# A helical minibinder against a Tsi6 family immunity protein

The starting design was a 71-residue minibinder that laid two helices against a largely helical surface of its target, a Tsi6 family immunity protein from Gammaproteobacteria. Every structure and outcome here was computed, and none was measured.

Target sequence: MKALITQALVELERFPLPWQAMVRKQLEYCFAVVLAEASPEKLEQLNIGLIAVREIDEEDPLHSLLIGIQYKLQRKFLLYAAKVRLNIR

Starting design: MSRRERRRVLEAIRILLRMIKFMIRAAAEEEEEEEEEGEEEEEEEESVIEVIVDVRIIYLWIKNVIKYFGN

Computed backbone of the complex, before any changes:
């Protein structure tokens, strides 16, 4: 996960557009969550995948990368929360 | 419903289908990675939880798209 987020931050610099800062801020939050430095509760508010579908060409590697980061982190957090809430492993 | 609203709805649906397609692909890749790490334990209950979580993720993405195009 750290490698994917780092790659996305590097690739993002190719897009000096108004949405760039919003994506960068969200990726930095994702990175902090992976490092256990930030609370995962805002992961449900991520929209980097939506921005990627709308703003980035499907053939650009950043397109799939942003969608994948959002999905994998949201899934990981929700799986953990579900297991804790149901009191099962 | 106006033509602009209809076009926005169609674009939102396209975005959602693209994200769902990626989710299915990513789930297949993650399963392969788990097999590489070691012995499998069969837990049917865990499989059901994974489906419930994927359904919840789809719901979150739908809400996000609706909020985005509603603003």
């Amino acid at each position: 996960m750290k490698a994917l987020i780092t790659q996305a931050l590097v690739e993002l610099e190719r897009f000096p557009l108004p949405w760039q800062a919003m994506v960068r801020k969200q990726l930095e939050y994702c990175f902090a969550v992976v490092l256990a430095e930030a609370s995962p509760e805002k992961l449900e508010q991520l929209n980097i995948g939506l921005i990627a579908v709308r703003e980035i060409d499907e053939e650009d590697p950043l397109h799939s990368l942003l969608i994948g980061i959002q999905y994998k982190l949201q899934r990981k957090f929700l799986l953990y929360a579900a297991k804790v809430r149901l009191n099962i492993r | 419903m106006s033509r602009r609203e209809r076009r926005r709805v169609l674009e939102a649906i396209r975005i959602l289908l693209r994200m769902i397609k990626f989710m299915i692909r990513a789930a297949a890749e993650e399963e392969e990675e788990e097999e590489e790490e070691g012995e499998e334990e069969e837990e049917e209950e865990e499989s059901v939880i994974e489906v419930i979580v994927d359904v919840r993720i789809i719901y979150l993405w739908i809400k996000n798209v609706i909020k985005y195009f509603g603003n």

Binder helix 1 ran from target L50 and V53, past target H63 and I67, to target Y71 and R75. Helix 2 came back alongside it, placing I57 and W61 against target Y71, and Y68 against target L50 and R54. Residues belong to the binder unless marked as the target's. Each design was built on, and compared with, the best one so far, called the reference.

## Helix 1 and the surface from target L50 to R75

The first design combined M23Y and E45D. M23 had rested on target Y71, while E45 had no lasting contact. The pair gave a poorer predicted binder and was dropped. The complex could not be modelled reliably, leaving the cause open.

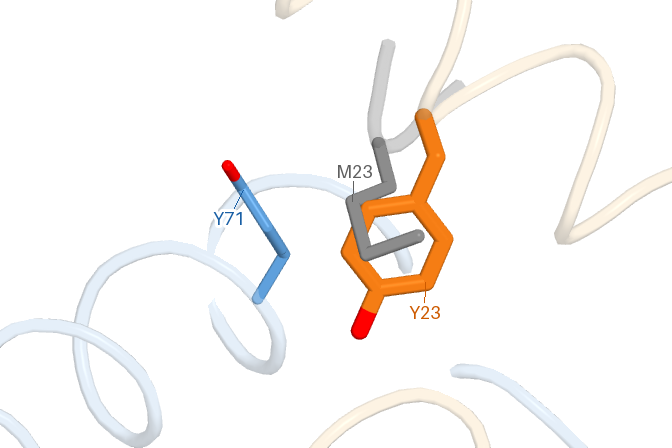
M23Y beside target Y71, with the old side chain in gray, the new one in orange and the target in blue. Throughout, dashed lines are the polar contacts of just the one model drawn; the text counts only contacts that most of the models share.

M23V shortened the same methionine on target Y71 to a branched valine. The prediction was essentially unchanged, and the starting design remained the reference. Valine's placement was uncertain, but the result suggested that methionine's full length was not essential.

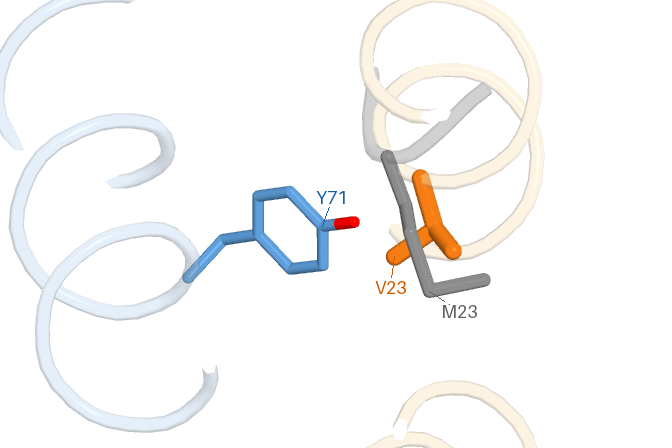
M23V shown with target Y71.

R18T replaced a helix 1 arginine that hydrogen-bonded to target H63. The modelled interface improved, and this design became the reference. T18 packed against target V53, M19 reached target L50, and target E58 gained a salt bridge from K21 and packing from F22, although D54 lost its salt bridge to target R75. The compact threonine may have let its neighbours settle against the target.

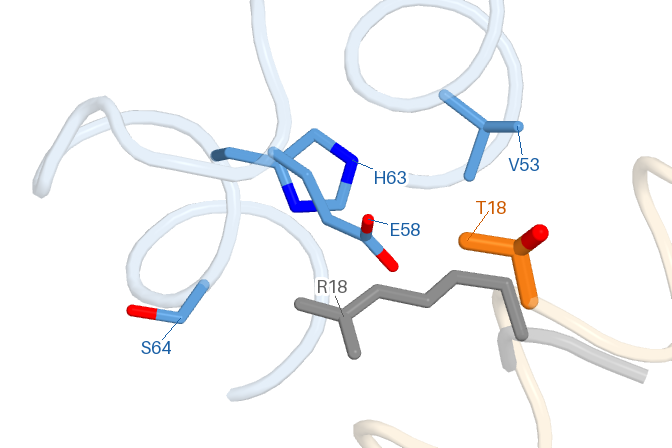
R18T among target V53, E58, H63 and S64.

E30Q, I49V, V65F and Y68E came together. E30 had packed against target K72 and paired with target R75, I49 had met target L86, and V65 had grazed target L50. Y68 had covered target L50 and R54, hydrogen-bonding to the latter. This design was expected to be a weaker binder and was set aside. No dependable placement emerged; losing the charge of E30 or the ring of Y68 could have mattered, but neither was tested alone.

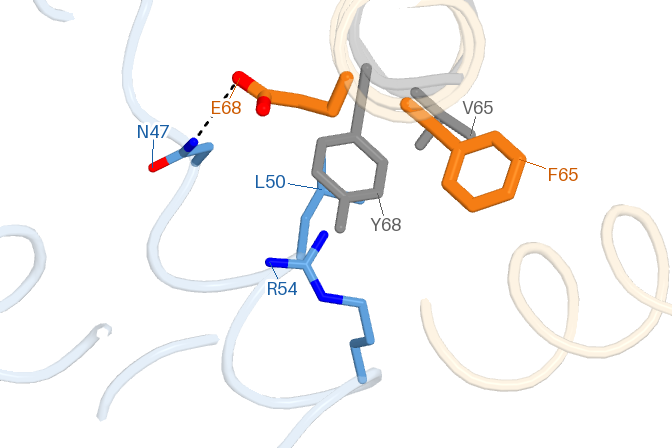
Y68E and V65F with target N47, L50 and R54.

M23Y was next made alone, again replacing the methionine on target Y71. The modelled interface deteriorated sharply, so methionine stayed. Although the binder could not be placed with certainty, the loss belonged to this mutation, and tyrosine was perhaps too large to sit beside the target's own ring.

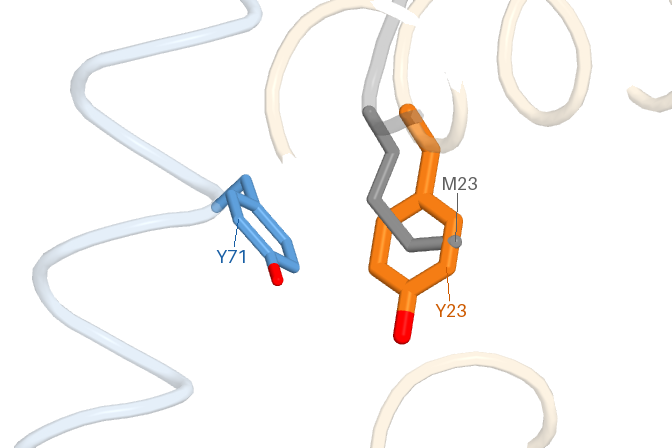
M23Y next to target Y71.

## The middle of helix 1, over target I67 and G68

F22H was paired with A26L. F22 had lain against target E58, H63, S64 and I67, whereas A26 had only brushed target G68, Y71 and K72. The result was a better predicted binder, and both mutations were carried forward. H22 hydrogen-bonded to target H63 and still met target I67, while L26 packed against target G68 and Y71. Packing of A27 on target Y71 and E30 on target K72 was lost. Histidine offered a polar partner, and leucine plausibly filled the space over a glycine, so either could have helped.

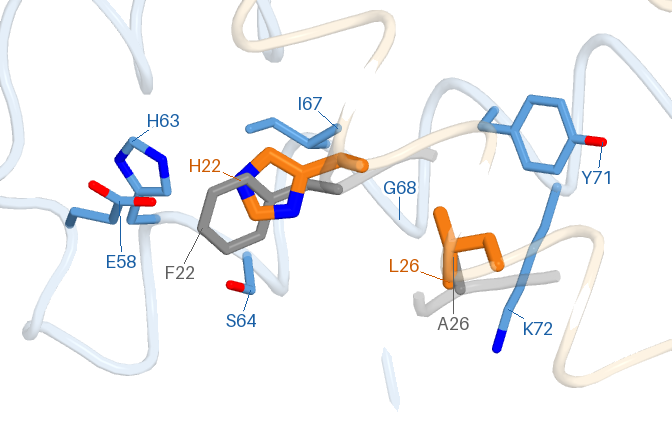
F22H and A26L with target E58, H63, S64, I67, G68, Y71 and K72.

The next design carried M19L and E43S. M19 had contacted target G49 and L50; E43, in the loop, had no steady partner. It was expected to be a stronger binder and took over as the reference. L19 lay against target G49, V53 and I67, while S43 stayed unengaged. Branched leucine may have fitted this nonpolar patch better, though a contribution from the loop could not be excluded.

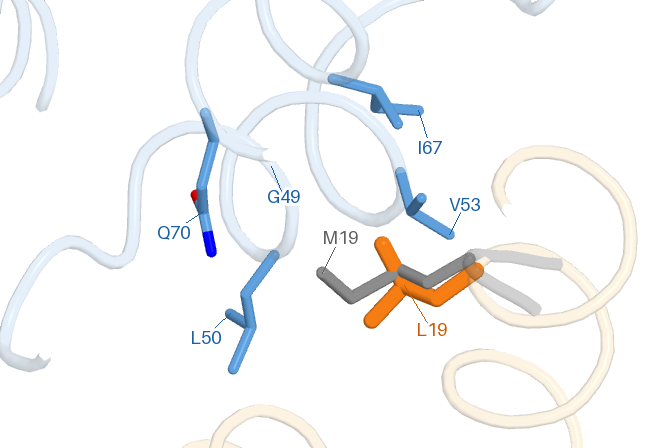
M19L among target G49, L50, V53, I67 and Q70.

L26Q put an amide in place of the leucine that now covered target I67, G68 and Y71. The modelled interface deteriorated, and leucine was retained. Of those partners, Q26 kept only target Y71. New packing of H22 on target S64 and E50 on target L79 apparently could not repay the loss of hydrophobic cover.

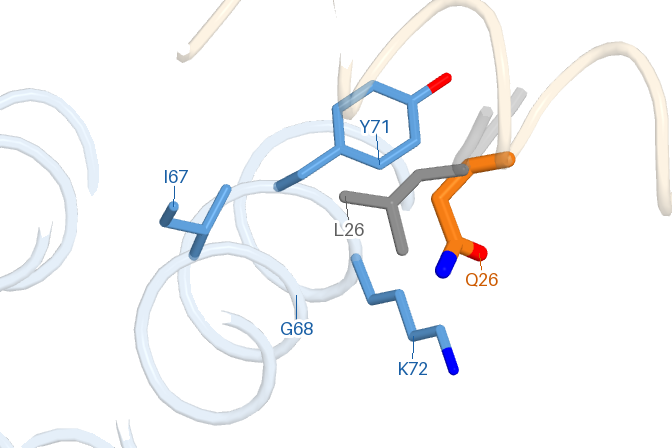
L26Q with target I67, G68, Y71 and K72.

## The edges of the site, near target R75 and R54

A27E and E46I changed peripheral residues: A27 had skimmed target Y71, and E46 target K83 and I88. Together they made a poorer predicted binder, and neither was kept. E27 packed against target Y71 and hydrogen-bonded to it, while I46 found no regular partner. The cost of partly burying a carboxylate, or of removing one near a target lysine, may have outweighed the new bond.

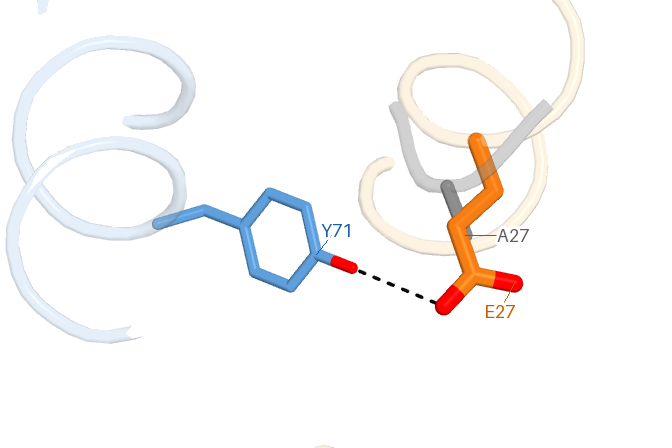
A27E beside target Y71.

T18Q lengthened the residue on target V53, and E30D shortened the glutamate that packed against target R75 and formed a salt bridge with it. The design was expected to bind more weakly and was discarded. Q18 still met target V53, and E46 gained a salt bridge to target K83, but D30 scarcely reached target Y71, K72 and R75. Aspartate seemed too short to hold the salt bridge, although glutamine may have shared the blame.

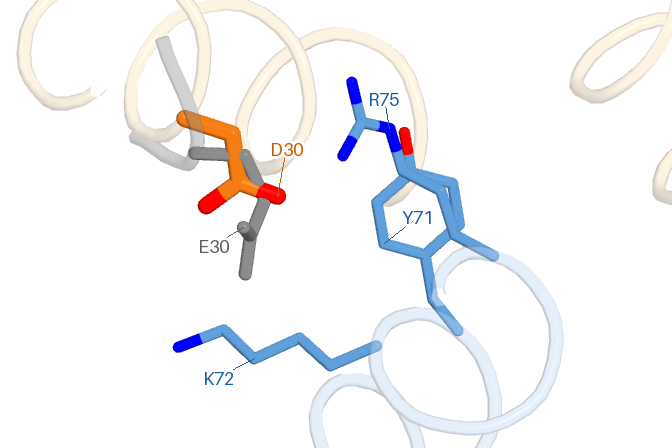
E30D with target Y71, K72 and R75.

R14K and Y68K replaced an arginine that grazed target V53 and the tyrosine lying on target L50 and R54. The modelled interface worsened, leaving the reference in place. K14 made no lasting contact. K68 kept target L50 but lost both the packing and the hydrogen bond with target R54; meanwhile, I15 gained packing on target L50 and V65 lost it. A positive lysine was probably a poor substitute for an aromatic ring beside arginine.

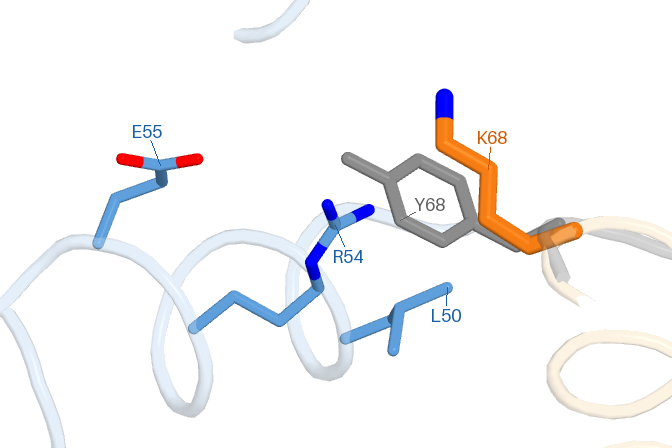
Y68K with target L50, R54 and E55.

Another design combined R14I, I15F, A27Y and F69I. I15 had packed against target V53 and R54, while R14, A27 and F69 had lightly touched target V53, Y71 and R54, respectively. It was a far poorer predicted binder and was dropped. I14 met target V53 and F15 spread over target G49, L50 and V53, but Y27 and I69 had no steady partners. Despite some gains along helix 2, L19 lost target G49 and I67, and V65 lost target L50. The bulky F15 may have displaced its neighbours, though its effect was not isolated.

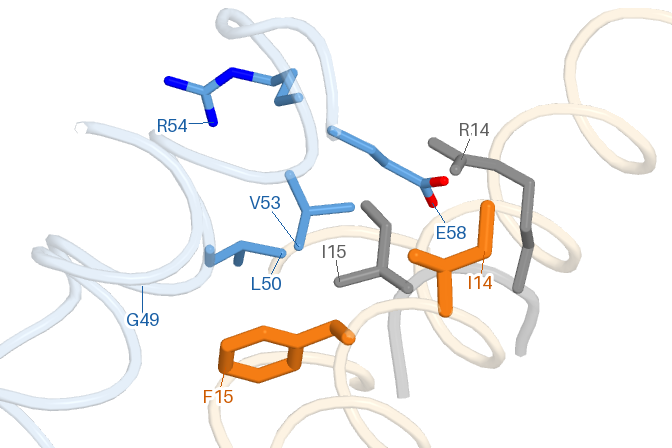
I15F and R14I among target G49, L50, V53, R54 and E58.

## The packing faces of both helices

T18R restored the original arginine where threonine had met target V53, and L60I altered a helix 2 leucine resting on target E44. Predicted binding stayed about level, and the reference stood. R18 packed against target V53 and formed a salt bridge with target E58, I60 kept target E44, and L19 lost target I67. Gain and loss may have cancelled, and the value of threonine over arginine seemed to depend on the surrounding residues.

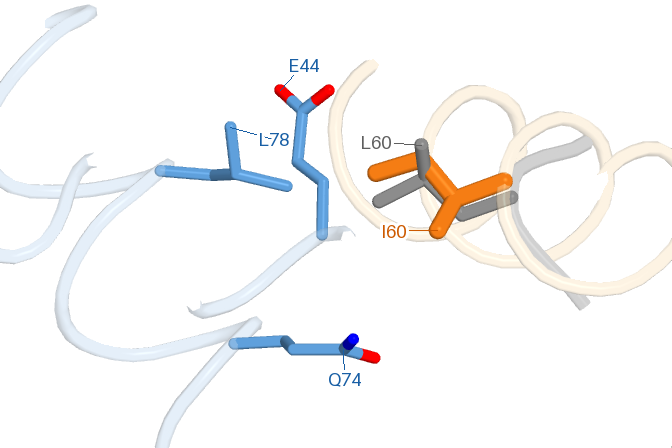
L60I with target E44, Q74 and L78.

V53W and L60K both lay on helix 2. The binder's V53 had nestled against target R75, L78 and L79, and L60 against target E44. This design was expected to be a much weaker binder and was not retained. Its docking was too uncertain to show contacts. Tryptophan may have overfilled a valine-sized space, or lysine may have disrupted packing despite the nearby negative charge.

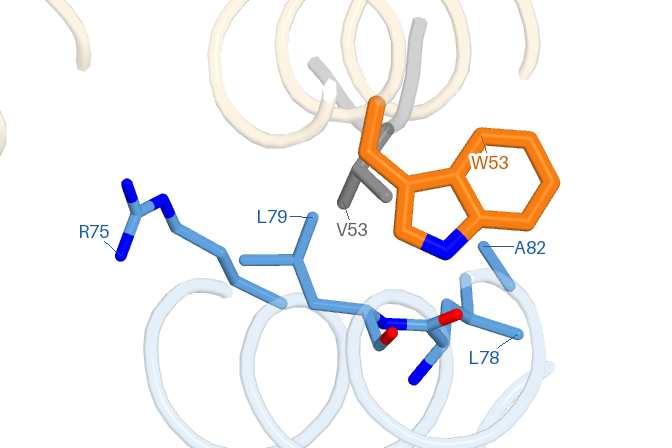
Binder mutation V53W with target R75, L78, L79 and A82.

L26F enlarged the helix 1 leucine over target I67, G68 and Y71. A poorer predicted binder resulted, so leucine stayed. F26 touched the same residues, and the contacts alone did not explain the loss. Taken with L26Q, the result suggested that shape mattered here as well as hydrophobicity.

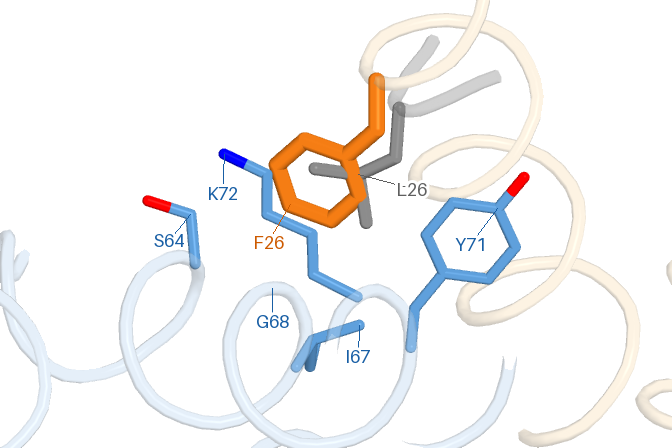
L26F among target S64, I67, G68, Y71 and K72.

I15V trimmed the isoleucine on target V53 and R54, while M23H replaced the methionine on target Y71. The modelled interface improved, and both mutations entered the reference. V15 kept target V53, and H23 kept target Y71. E30 gained a salt bridge to target K72 and W61 reached target I67, while L19 lost target I67 and E50 lost its salt bridge to target R75. The helices may have settled differently, with histidine fitting where the larger tyrosine had not, but neither mutation could be credited alone.

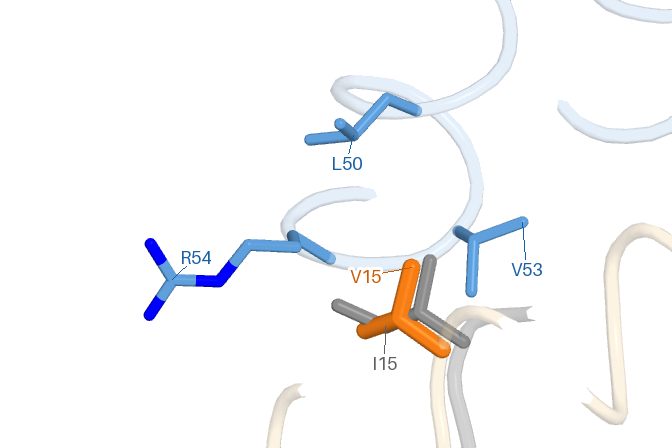
I15V with target L50, V53 and R54.

## The flanks and polar contacts, around target R54 and Y71

L60I was then combined with F69Y; the old residues had packed against target E44 and R54, respectively. The prediction hardly moved, and neither mutation was adopted. I60 still met target E44, Y69 only brushed target R54, and I57 gained target L78. Both substitutions were conservative, and position 60 again appeared to tolerate either aliphatic side chain.

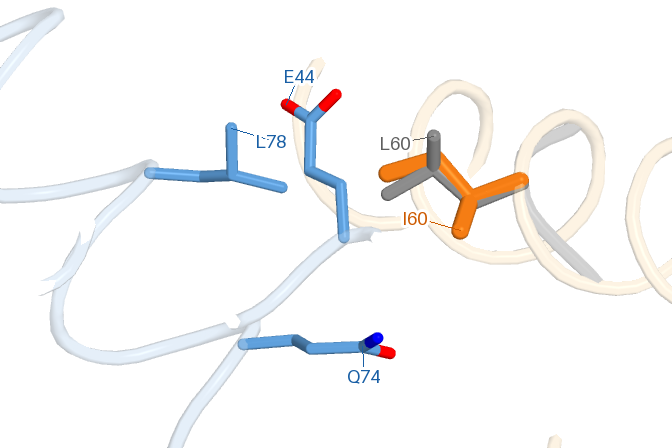
L60I beside target E44, Q74 and L78.

R4E, E31L, E50A and F69Y were made together. R4 and E31 had no regular target partners, E50 had grazed target R75 and L79, and F69 had rested on target R54. The design was expected to be a stronger binder and became the reference. E4 and L31 remained unengaged, A50 skimmed target L79, and Y69 packed against target R54, which lost a salt bridge from E11. These contacts offered no clear explanation for the gain.

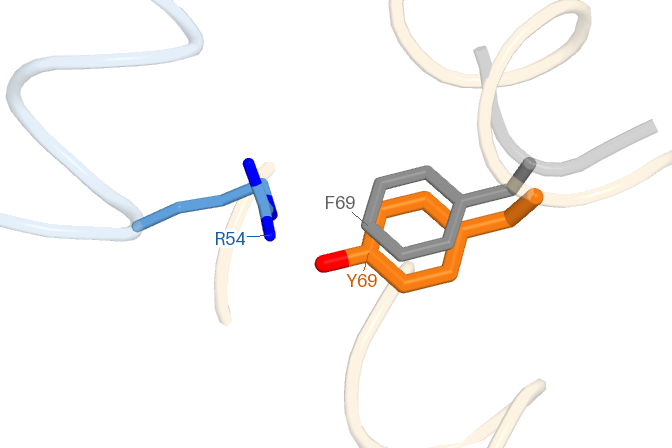
F69Y next to target R54.

T18G and D54M replaced the threonine on target V53 and the aspartate that hydrogen-bonded to target Y71. The modelled interface deteriorated greatly, and both mutations were discarded. Neither new residue held a steady contact, and E30 gained a hydrogen bond to target Y71 while losing its salt bridge to target K72. Lost packing, the lost aspartate bond and glycine's tendency to loosen helices could each have contributed.

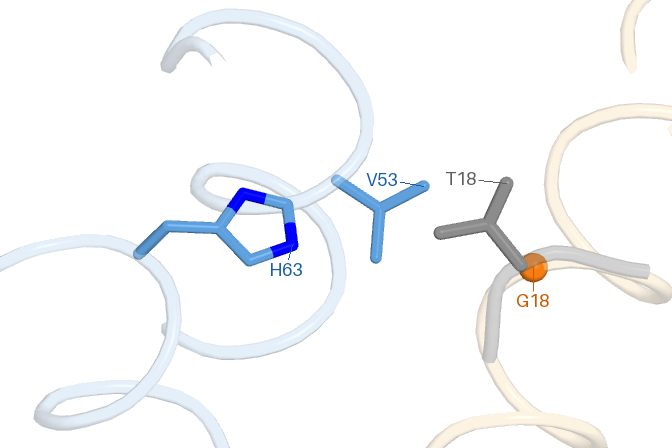
T18G with target V53 and H63.

## The whole interface

The best design overall carried R4E, I15V, R18T, M19L, F22H, M23H, A26L, E31L, E43S, E50A and F69Y. It was a far better predicted binder than the starting design, and its interface was modelled with confidence.

Final design: MSREERRRVLEAIRVLLTLIKHHIRLAAEELEEEEEEGEEEESEEESVIAVIVDVRIIYLWIKNVIKYYGN

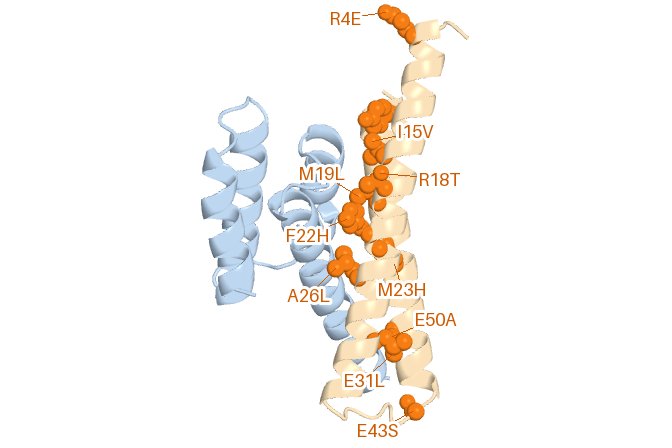
The final complex, with the target in pale blue, the binder in pale orange and side chains that differ from the start as orange spheres.

On helix 1, the predictions favored compact side chains around target V53, supplied by V15, T18 and L19, and leucine at position 26 over target I67, G68 and Y71. Histidines served at position 22, bonding to target H63, and at position 23, against target Y71, though each arrived with another mutation. Long charged residues flanked this strip: K21 paired with target E58, E30 with target K72 and R75, and E34 with target R75.

On helix 2, the favored designs kept aliphatic packing from I49, V53, I57 and L60, with W61 against target I67, Y71 and Q74. D54 hydrogen-bonded to target Y71, R56 paired with target E44, and aromatic rings at positions 68 and 69 met target R54. Several of these residues, including I57 and W61, were never varied, so their importance rested on modelled contacts alone.

The predictions most clearly disfavored tyrosine at position 23 and glutamine or phenylalanine at 26. Combined mutations also argued, less directly, against large aromatics at 15 and 53, glycine at 18, a shortened or uncharged residue at 30, methionine at 54 and a charge at 68. Overall, they favored closely fitting side chains on the target's nonpolar patches, bordered by polar groups long enough to reach their partners.